The starting design is a 123-residue nanobody directed at the epsilon chain of ATP synthase from Eubacteriales.

Target: MAEAKIRLRIVTPSKELYNDNADMVIMRGTSGDIGVLKGHQPLTTTLGYGLLKIKNGEKELISTLFGGFVDVQPDVITIITDSAEWLDDIDIKRAEDAKKRAEERLNSKDANIDFLRAELALKRANLRINSKR

Starting nanobody: QVQLVESGGGLVQAGGSLRLSCAASGFTSDDAYLGWYRQAPGKEREFVAAIHRSRDSTYYADSVKGRFTISRDNAKNTVYLQMNSLKPEDTAVYYCAVYIIRSSGNGRAKPYWGQGTQVTVSS

Here is the predicted structure of the unmutated complex.
Amino acid sequence: MAEAKIRLRIVTPSKELYNDNADMVIMRGTSGDIGVLKGHQPLTTTLGYGLLKIKNGEKELISTLFGGFVDVQPDVITIITDSAEWLDDIDIKRAEDAKKRAEERLNSKDANIDFLRAELALKRANLRINSKR
Amino acid sequence: QVQLVESGGGLVQAGGSLRLSCAASGFTSDDAYLGWYRQAPGKEREFVAAIHRSRDSTYYADSVKGRFTISRDNAKNTVYLQMNSLKPEDTAVYYCAVYIIRSSGNGRAKPYWGQGTQVTVSS
Repeated sequence: MAEAKIRLRIVTPSKELYNDNADMVIMRGTSGDIGVLKGHQPLTTTLGYGLLKIKNGEKELISTLFGGFVDVQPDVITIITDSAEWLDDIDIKRAEDAKKRAEERLNSKDANIDFLRAELALKRANLRINSKR
Repeated sequence: QVQLVESGGGLVQAGGSLRLSCAASGFTSDDAYLGWYRQAPGKEREFVAAIHRSRDSTYYADSVKGRFTISRDNAKNTVYLQMNSLKPEDTAVYYCAVYIIRSSGNGRAKPYWGQGTQVTVSS
């Protein structure tokens, strides 16, 4: 497989989530999953809502990854995302509460509800809940 | 000591336009992203647009594609956000941000932020 590691840096609005080497990085773009190894041609694209998987040696790290963008260069991948959370750090009770709130908004007849934003919130909550299963 | 100063916010009617500016200083890396986030009352801060400091790569949230254009003037170390066809839902405080990718210091735990500029879109 790849003989050298690529540098992966993941930044959220509040913190740097990851800054280390990786053998392979798999993430959800807006049109499907994107897999990146060292030496990948430059690629810039927008991220969808899904899971990020990082292989580093025998370890595999999994995070939610909700929106943002990725800049792939031959020796470094930079992910700047709106929201990311390690699978082990997900608070399932908070995710279930967020799901309930999003469902209430989508069922509301209030003309002021931003239904697109509520649908995205529901998608985030479901992805968090399902990732723990 | 990264400093970011936003300007250009204000009150505008729906359908109107505004241009935001962010003057940046205190960093020298060409491998950085400058961009805009926004936050409405009671909501989380959300991504709007970003541009790489030295490459022509631009990035937009789906909600603003086709209406907003990000650009930069490296001689002035300034990034701009042209906002056209504004809607009431674009009302928020807009924050300039910098993500420095290859910093050698201990400041890599979070991005750098400006203090924000208010944009209000009335119907």

Residues are numbered sequentially along each chain, not by an antibody scheme. All structures and changes in binding here are predictions, and none has been measured.

The nanobody sits mainly against the target's strands. Tyr33 in CDR1 lies across target Phe69, Asp71, Thr78 and Ile80, hydrogen-bonding to Asp71. Framework Phe47 and CDR2 residues Ala50 and Tyr59 also meet Phe69, while Arg55 forms a salt bridge with target Asp71. In CDR3, Tyr99 contacts target Val11 and Ile80, and Pro111 rests on target Pro13.

Each trial makes substitutions in the parent, meaning the best design so far, and is compared with it.

## Trial 1

Tyr33Asn replaces the ring spanning target Phe69, Asp71, Thr78 and Ile80, and Ser103Asp changes a CDR3 residue that grazes target Arg9. The variant ranks far worse, with no reliable placement on the target. Losing the ring is a plausible cause, since asparagine covers much less surface, but the substitutions are not separated.

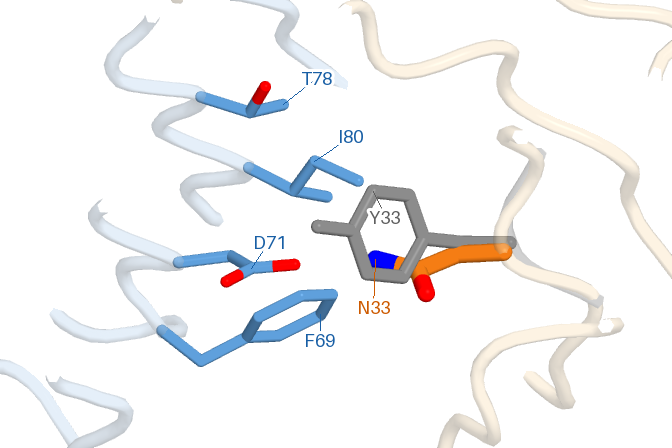
Tyr33Asn overlaid on the parent's pose, with the old side chain gray, the new one orange and target Phe69, Asp71, Thr78 and Ile80 blue. In every panel, a dashed line is a polar contact in that particular model; the text counts only contacts that most of the models share.

## Trial 2

Tyr33Ser comes with Tyr59Ser, whose original ring touches target Thr44 and Phe69. Predicted affinity falls steeply, and no trustworthy complex emerges. Removing both rings probably leaves too little nonpolar surface around Phe69.

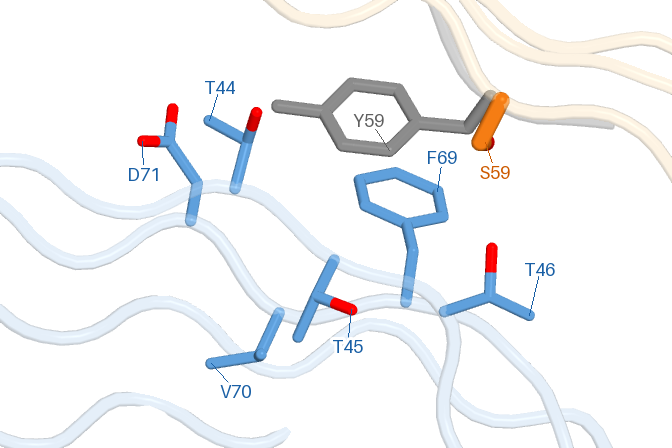
Tyr59Ser overlaid on the parent's pose, near target Thr44, Phe69 and Asp71.

## Trial 3

Both substitutions, Ile101Phe and Asn106Gly, are in CDR3. Ile101 touches target Thr78 and hydrogen-bonds to Arg9 through its backbone, while Asn106 has no lasting contact. This pair comes out far ahead in the prediction and becomes the parent.

Phe101 gives up the hydrogen bond but spreads over target Arg9, Val11 and Thr78. A broad ring likely covers these strands better than a branched side chain. Gly106 makes no steady contact, though it could help the loop bend.

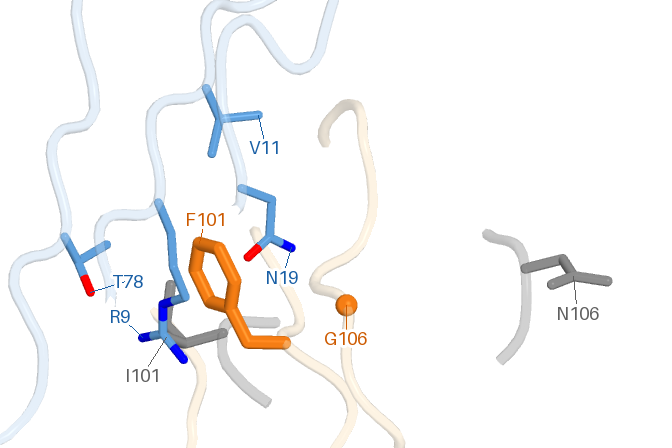
Ile101Phe and Asn106Gly, with target Arg9, Val11, Asn19 and Thr78.

## Trial 4

Tyr33Ser now joins Gly106Ser and Ala109Asp in CDR3. Gly106 is free of the target, and Ala109 brushes target Val11, Lys15 and Glu16. The design ranks far worse and cannot be placed with confidence. The missing ring is again a suspect, as is an acid introduced near Glu16.

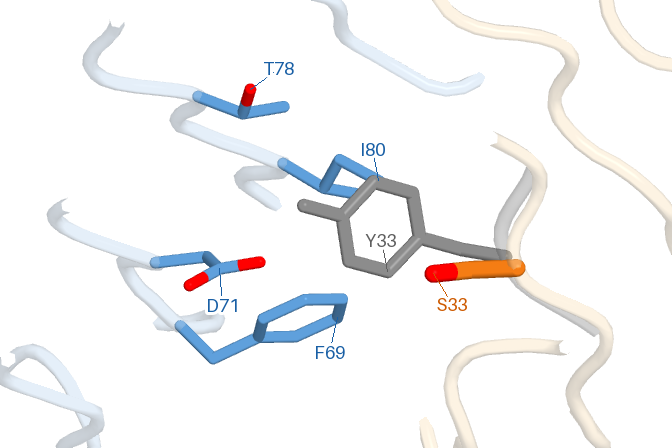
Tyr33Ser overlaid on the parent's pose, with target Phe69, Asp71, Thr78 and Ile80.

## Trial 5

Asp31Trp replaces a CDR1 residue that forms a salt bridge with target Arg9. Gly105Trp and Gly107Gln enlarge CDR3 glycines that skim target Arg7 and Asn19, and Glu16 and Asn19, respectively. The prediction puts this variant far behind, without a dependable pose. The lost charge pair, added bulk or reduced loop flexibility could each contribute.

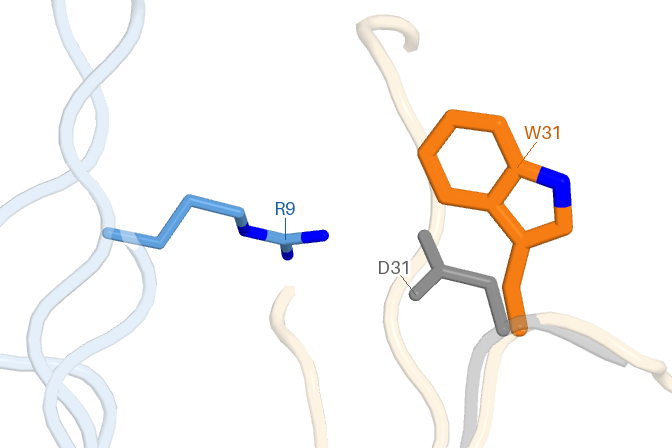
Asp31Trp beside target Arg9.

## Trial 6

Ala50Val, Ser57Asn and Tyr59Gln all alter CDR2. Ala50 touches target Phe69, Ser57 grazes Thr44, and Tyr59 in this parent contacts Thr44, Phe69 and Asp71. Predicted affinity is essentially unchanged, so the parent stays.

Val50 still meets target Phe69, and Asn57 hydrogen-bonds to Thr44 and Asp71. Gln59 lies against Thr45 and Phe69, bonding to Thr46 and the Thr44 backbone. These polar contacts may offset the lost ring.

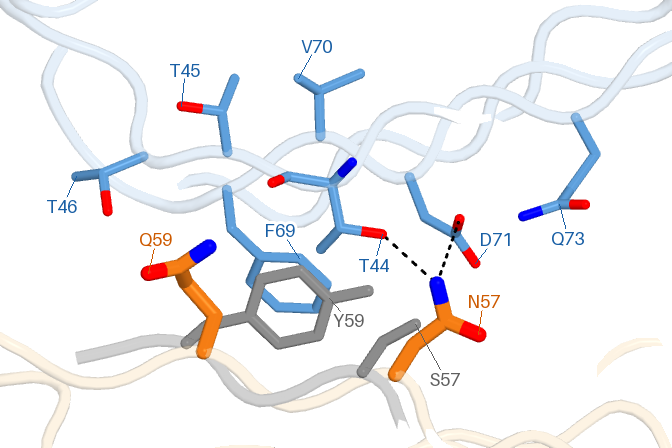
Tyr59Gln and Ser57Asn near target Thr44, Thr46, Phe69 and Asp71.

## Trial 7

Asp31Gly removes the partner of target Arg9, and Ala109Val enlarges the residue skirting target Val11, Lys15 and Glu16. The result ranks worse. Val109 settles against Val11 and Glu16, and the binder's Phe101 reaches Ile80, but Gly31 loses touch with the target. The extra packing apparently does not repay the salt bridge.

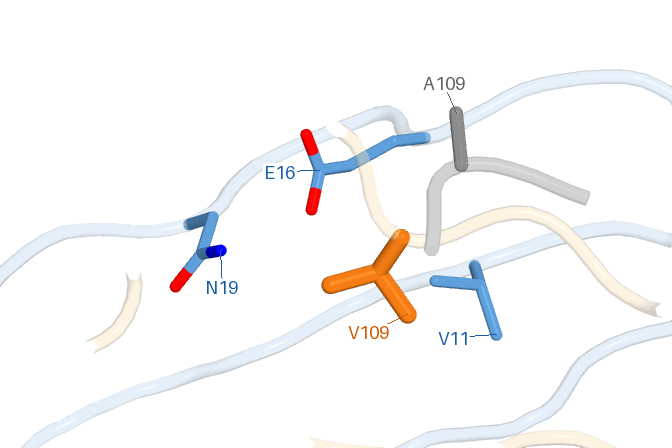
Ala109Val with target Val11, Glu16 and Asn19.

## Trial 8

Tyr33Phe removes the hydroxyl from the residue bonded to target Asp71. Phe101Tyr adds one to the ring covering target Arg9, Val11 and Thr78. Predicted affinity falls sharply.

Phe33 keeps its neighbors but loses the hydrogen bond. Tyr101 shifts to target Val76, with a backbone bond to Arg9. Binder Asp31 and Pro111 lose their holds on Arg9 and Pro13, while Tyr37, Phe47 and Arg102 gain contacts with target Pro13, Asp82 and Asp75, respectively. The interface seems to have rearranged, and either substitution could be responsible.

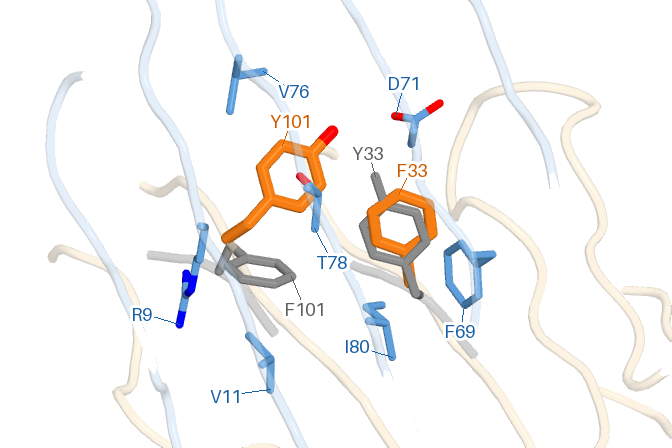
Tyr33Phe and Phe101Tyr, with target Arg9, Val11, Phe69, Asp71 and Val76.

## Trial 9

Tyr33Asp again changes the tyrosine bonded to target Asp71, alongside Arg108Ser at a CDR3 position with no steady contact. The variant comes out far behind in the prediction, its placement uncertain. Aspartate would both remove the ring and put a negative charge near Asp71.

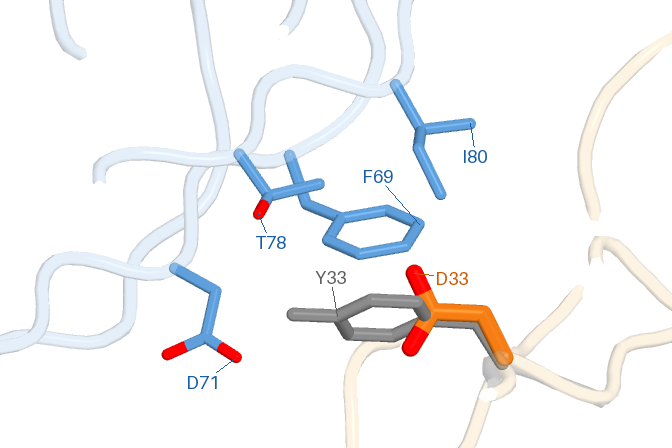
Tyr33Asp overlaid on the parent's pose, with target Phe69, Asp71, Thr78 and Ile80.

## Trial 10

Tyr59Arg replaces the ring against target Thr44, Phe69 and Asp71, and Tyr99His the one against Val11 and Ile80. Together they rank far worse.

Arg59 contacts target Thr44, Thr45 and Phe69 and bonds to the Thr44 backbone, while His99 keeps its neighbors. The contacts alone do not explain the drop, although a smaller, more polar ring may suit Val11 and Ile80 poorly.

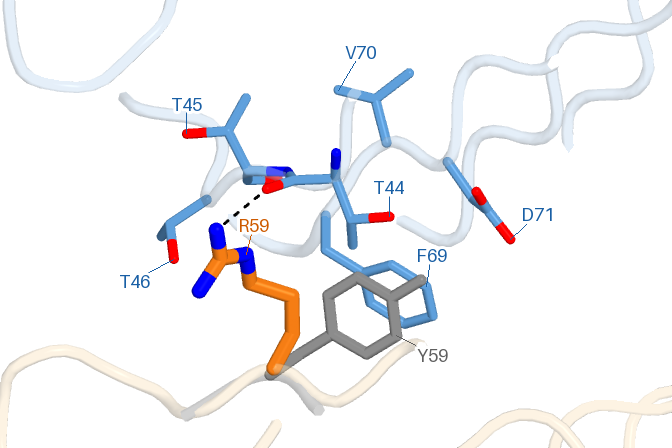
Tyr59Arg near target Thr44, Thr45 and Phe69.

## Trial 11

Asp31Gln neutralizes the partner of target Arg9, and Tyr59Asn shortens the side chain meeting target Thr44, Phe69 and Asp71. Predicted affinity falls. Gln31 only grazes Arg9, and Asn59 retains just Phe69. These losses seem to outweigh binder Phe101 reaching target Ile80 and a new bond from the Gly105 backbone to target Asn19.

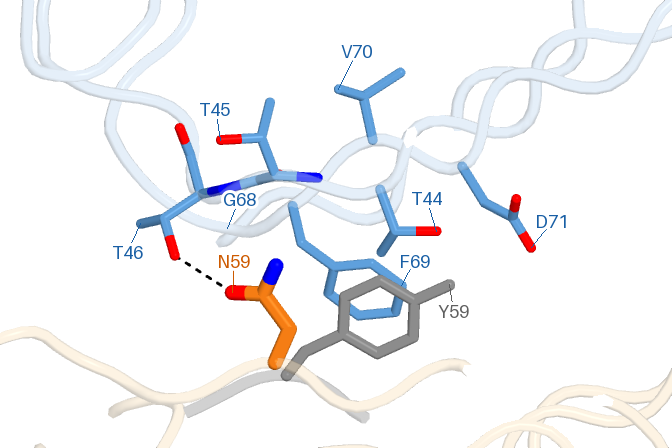
Tyr59Asn with target Thr44, Phe69 and Asp71.

## Trial 12

Ser57Ala and Tyr59Pro change the CDR2 residues beside target Thr44, of which Tyr59 also touches Phe69 and Asp71. Pro111Arg replaces the CDR3 residue resting on target Pro13. The combination ranks better and is carried forward.

Ala57 now sits against target Thr44, and Pro59 against Thr44 and Phe69. Arg111 lies along target Pro13 and Lys15 and hydrogen-bonds to the backbone of Thr12 and Pro13. Arginine's reach and hydrogen-bond donors plausibly suit this turn, but the compact CDR2 pair may share the credit.

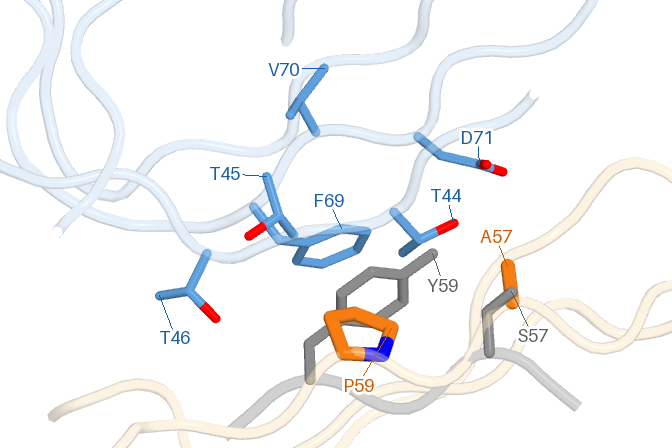
Tyr59Pro and Ser57Ala near target Thr44 and Phe69.

## Trial 13

Ala50Asp alters the small residue against target Phe69, and Arg108Lys one that now brushes target Glu16. The design ranks far worse, with no convincing pose. Burying a charge against Phe69 is a likelier cause than the conservative swap to lysine.

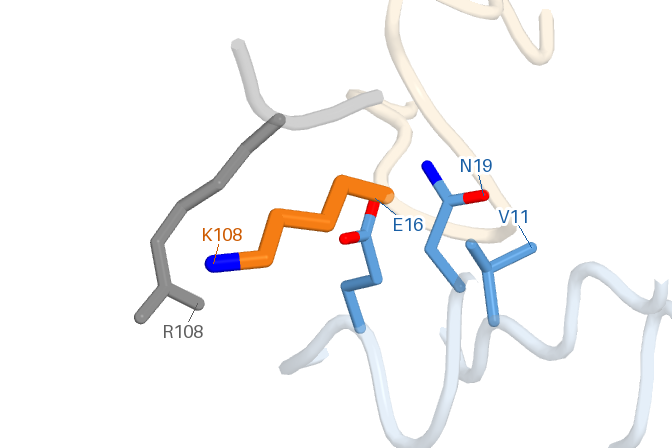
Arg108Lys overlaid on the parent's pose, near target Val11, Glu16 and Asn19.

## Trial 14

Ala50Leu enlarges that same neighbor of target Phe69. Thr58Gly in CDR2 and Gly105Leu in CDR3 change residues that lightly touch target Thr44 and Arg7, respectively. This set comes out behind in the prediction.

Leu50 reaches target Ile80 as well as Phe69, and framework Gly42 gains a backbone bond to target Arg117, but neither Gly58 nor Leu105 holds a contact. Leucine may crowd position 50, or glycine may loosen CDR2.

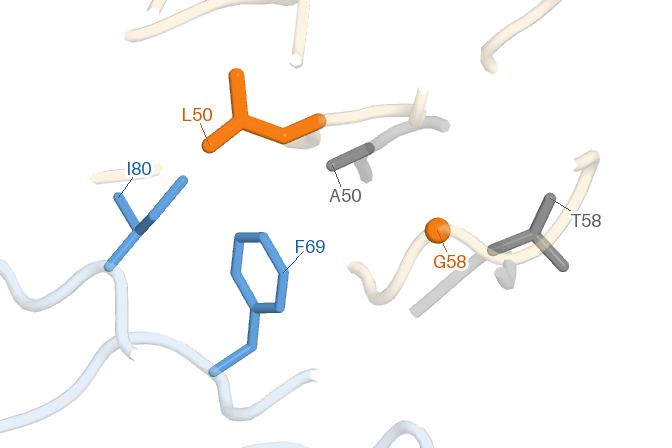
Ala50Leu and Thr58Gly, with target Phe69 and Ile80.

## Trial 15

Leu34Phe in CDR1 and Arg53Trp in CDR2 replace residues with no steady target contact. Predicted affinity rises, making this the parent. Neither new ring engages the target, and binder Tyr60 loses a backbone bond to target Thr46. The contacts do not account for the gain, which might reflect better-supported loops.

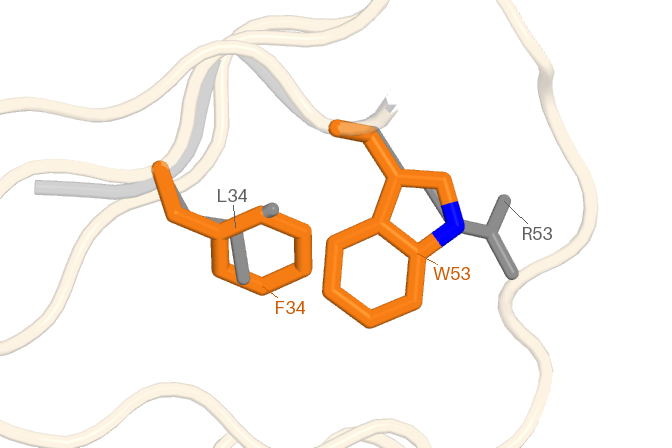
Leu34Phe and Arg53Trp, with no target residue close enough to draw.

## Trial 16

Tyr99Phe trims the hydroxyl from the ring against target Val11 and Ile80, while Gly105Arg changes a residue now clear of the target. The variant ranks about level and is not adopted. Phe99 keeps its contacts and adds target Pro13, Arg105 finds no partner, and Tyr60 regains its bond to target Thr46. The hydroxyl at 99 looks dispensable.

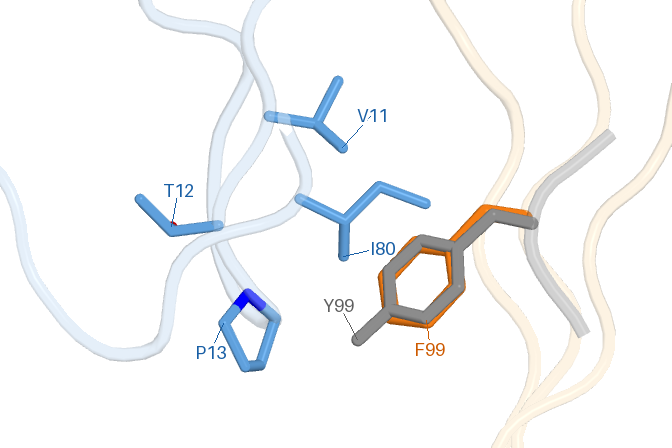
Tyr99Phe with target Val11, Pro13 and Ile80.

## Trial 17

Tyr99Phe, beside target Val11 and Ile80, is paired with Ser103Asn at a position currently without steady contact. Predicted affinity hardly moves, and the parent remains. Phe99 preserves the packing, Asn103 grazes target Arg9, and Tyr60 again bonds to target Thr46. This supports the ring being what counts at 99.

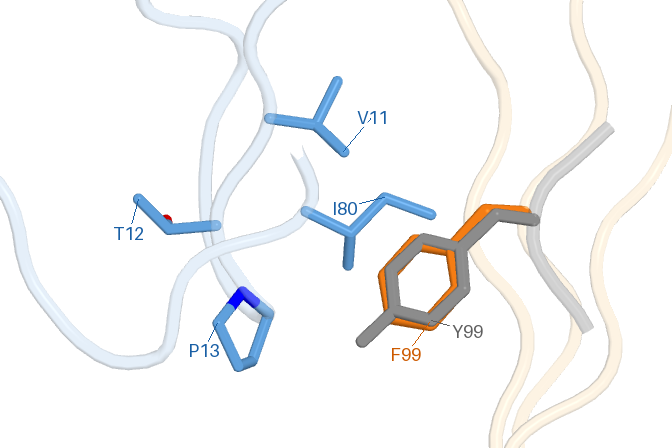
Tyr99Phe among target Val11, Thr12, Pro13 and Ile80.

## Trial 18

Asp31Asn and Tyr33Phe alter the polar partners of target Arg9 and Asp71. Phe101Leu replaces the ring now covering target Arg9, Val11, Thr78 and Ile80. The variant ranks worse.

Asn31 disengages, Phe33 loses the hydrogen bond and trades target Thr78 for Thr44, and Leu101 touches only Thr78. Each loss could matter, and contacts from binder Tyr60 to Thr46 and Ala109 to Val11 apparently do not compensate.

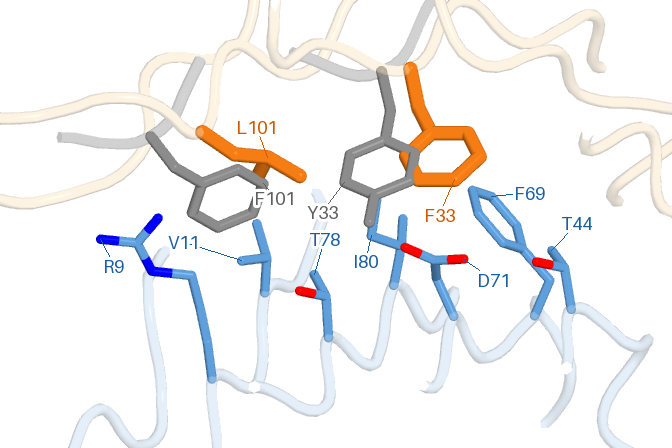
Tyr33Phe and Phe101Leu, with target Arg9, Val11, Phe69, Asp71 and Thr78.

## The final design and what the target wants

The best design comes from trial 15 and carries Leu34Phe, Arg53Trp, Ser57Ala, Tyr59Pro, Ile101Phe, Asn106Gly and Pro111Arg. It ranks far better than the start, with a confidently predicted interface.

Final nanobody: QVQLVESGGGLVQAGGSLRLSCAASGFTSDDAYFGWYRQAPGKEREFVAAIHWSRDATPYADSVKGRFTISRDNAKNTVYLQMNSLKPEDTAVYYCAVYIFRSSGGGRAKRYWGQGTQVTVSS

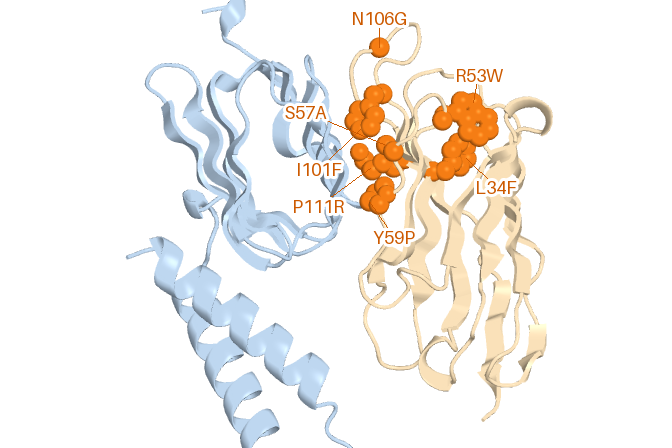
The final complex, with the target pale blue, the binder pale orange and side chains that differ from the start as orange spheres.

The predictions favor aromatic cover over target Val11, Phe69, Thr78 and Ile80: tyrosine at binder position 33, phenylalanine at 101, and either at 99. They favor keeping Asp31 opposite target Arg9, and the Tyr33 hydroxyl directed at Asp71. Every variant changing 31 or 33 ranks worse, though always with other substitutions present.

Around target Phe69 and Thr44, they favor a small nonpolar residue at 50 and accept compact alanine and proline at 57 and 59. Arginine at 111 appears to suit the Pro13 turn. Unchanged Phe47, Arg55 and Trp113 meet target Phe69, Asp71 and Pro13, and framework Lys43 and Glu44 pair with target Asp114 and Arg124, but their importance is untested.

The predictions argue against small polar residues at 33, acids at 33 or 50, and neutralizing 31. More tentatively, they disfavor leucine at 50, histidine at 99, and tyrosine or leucine at 101.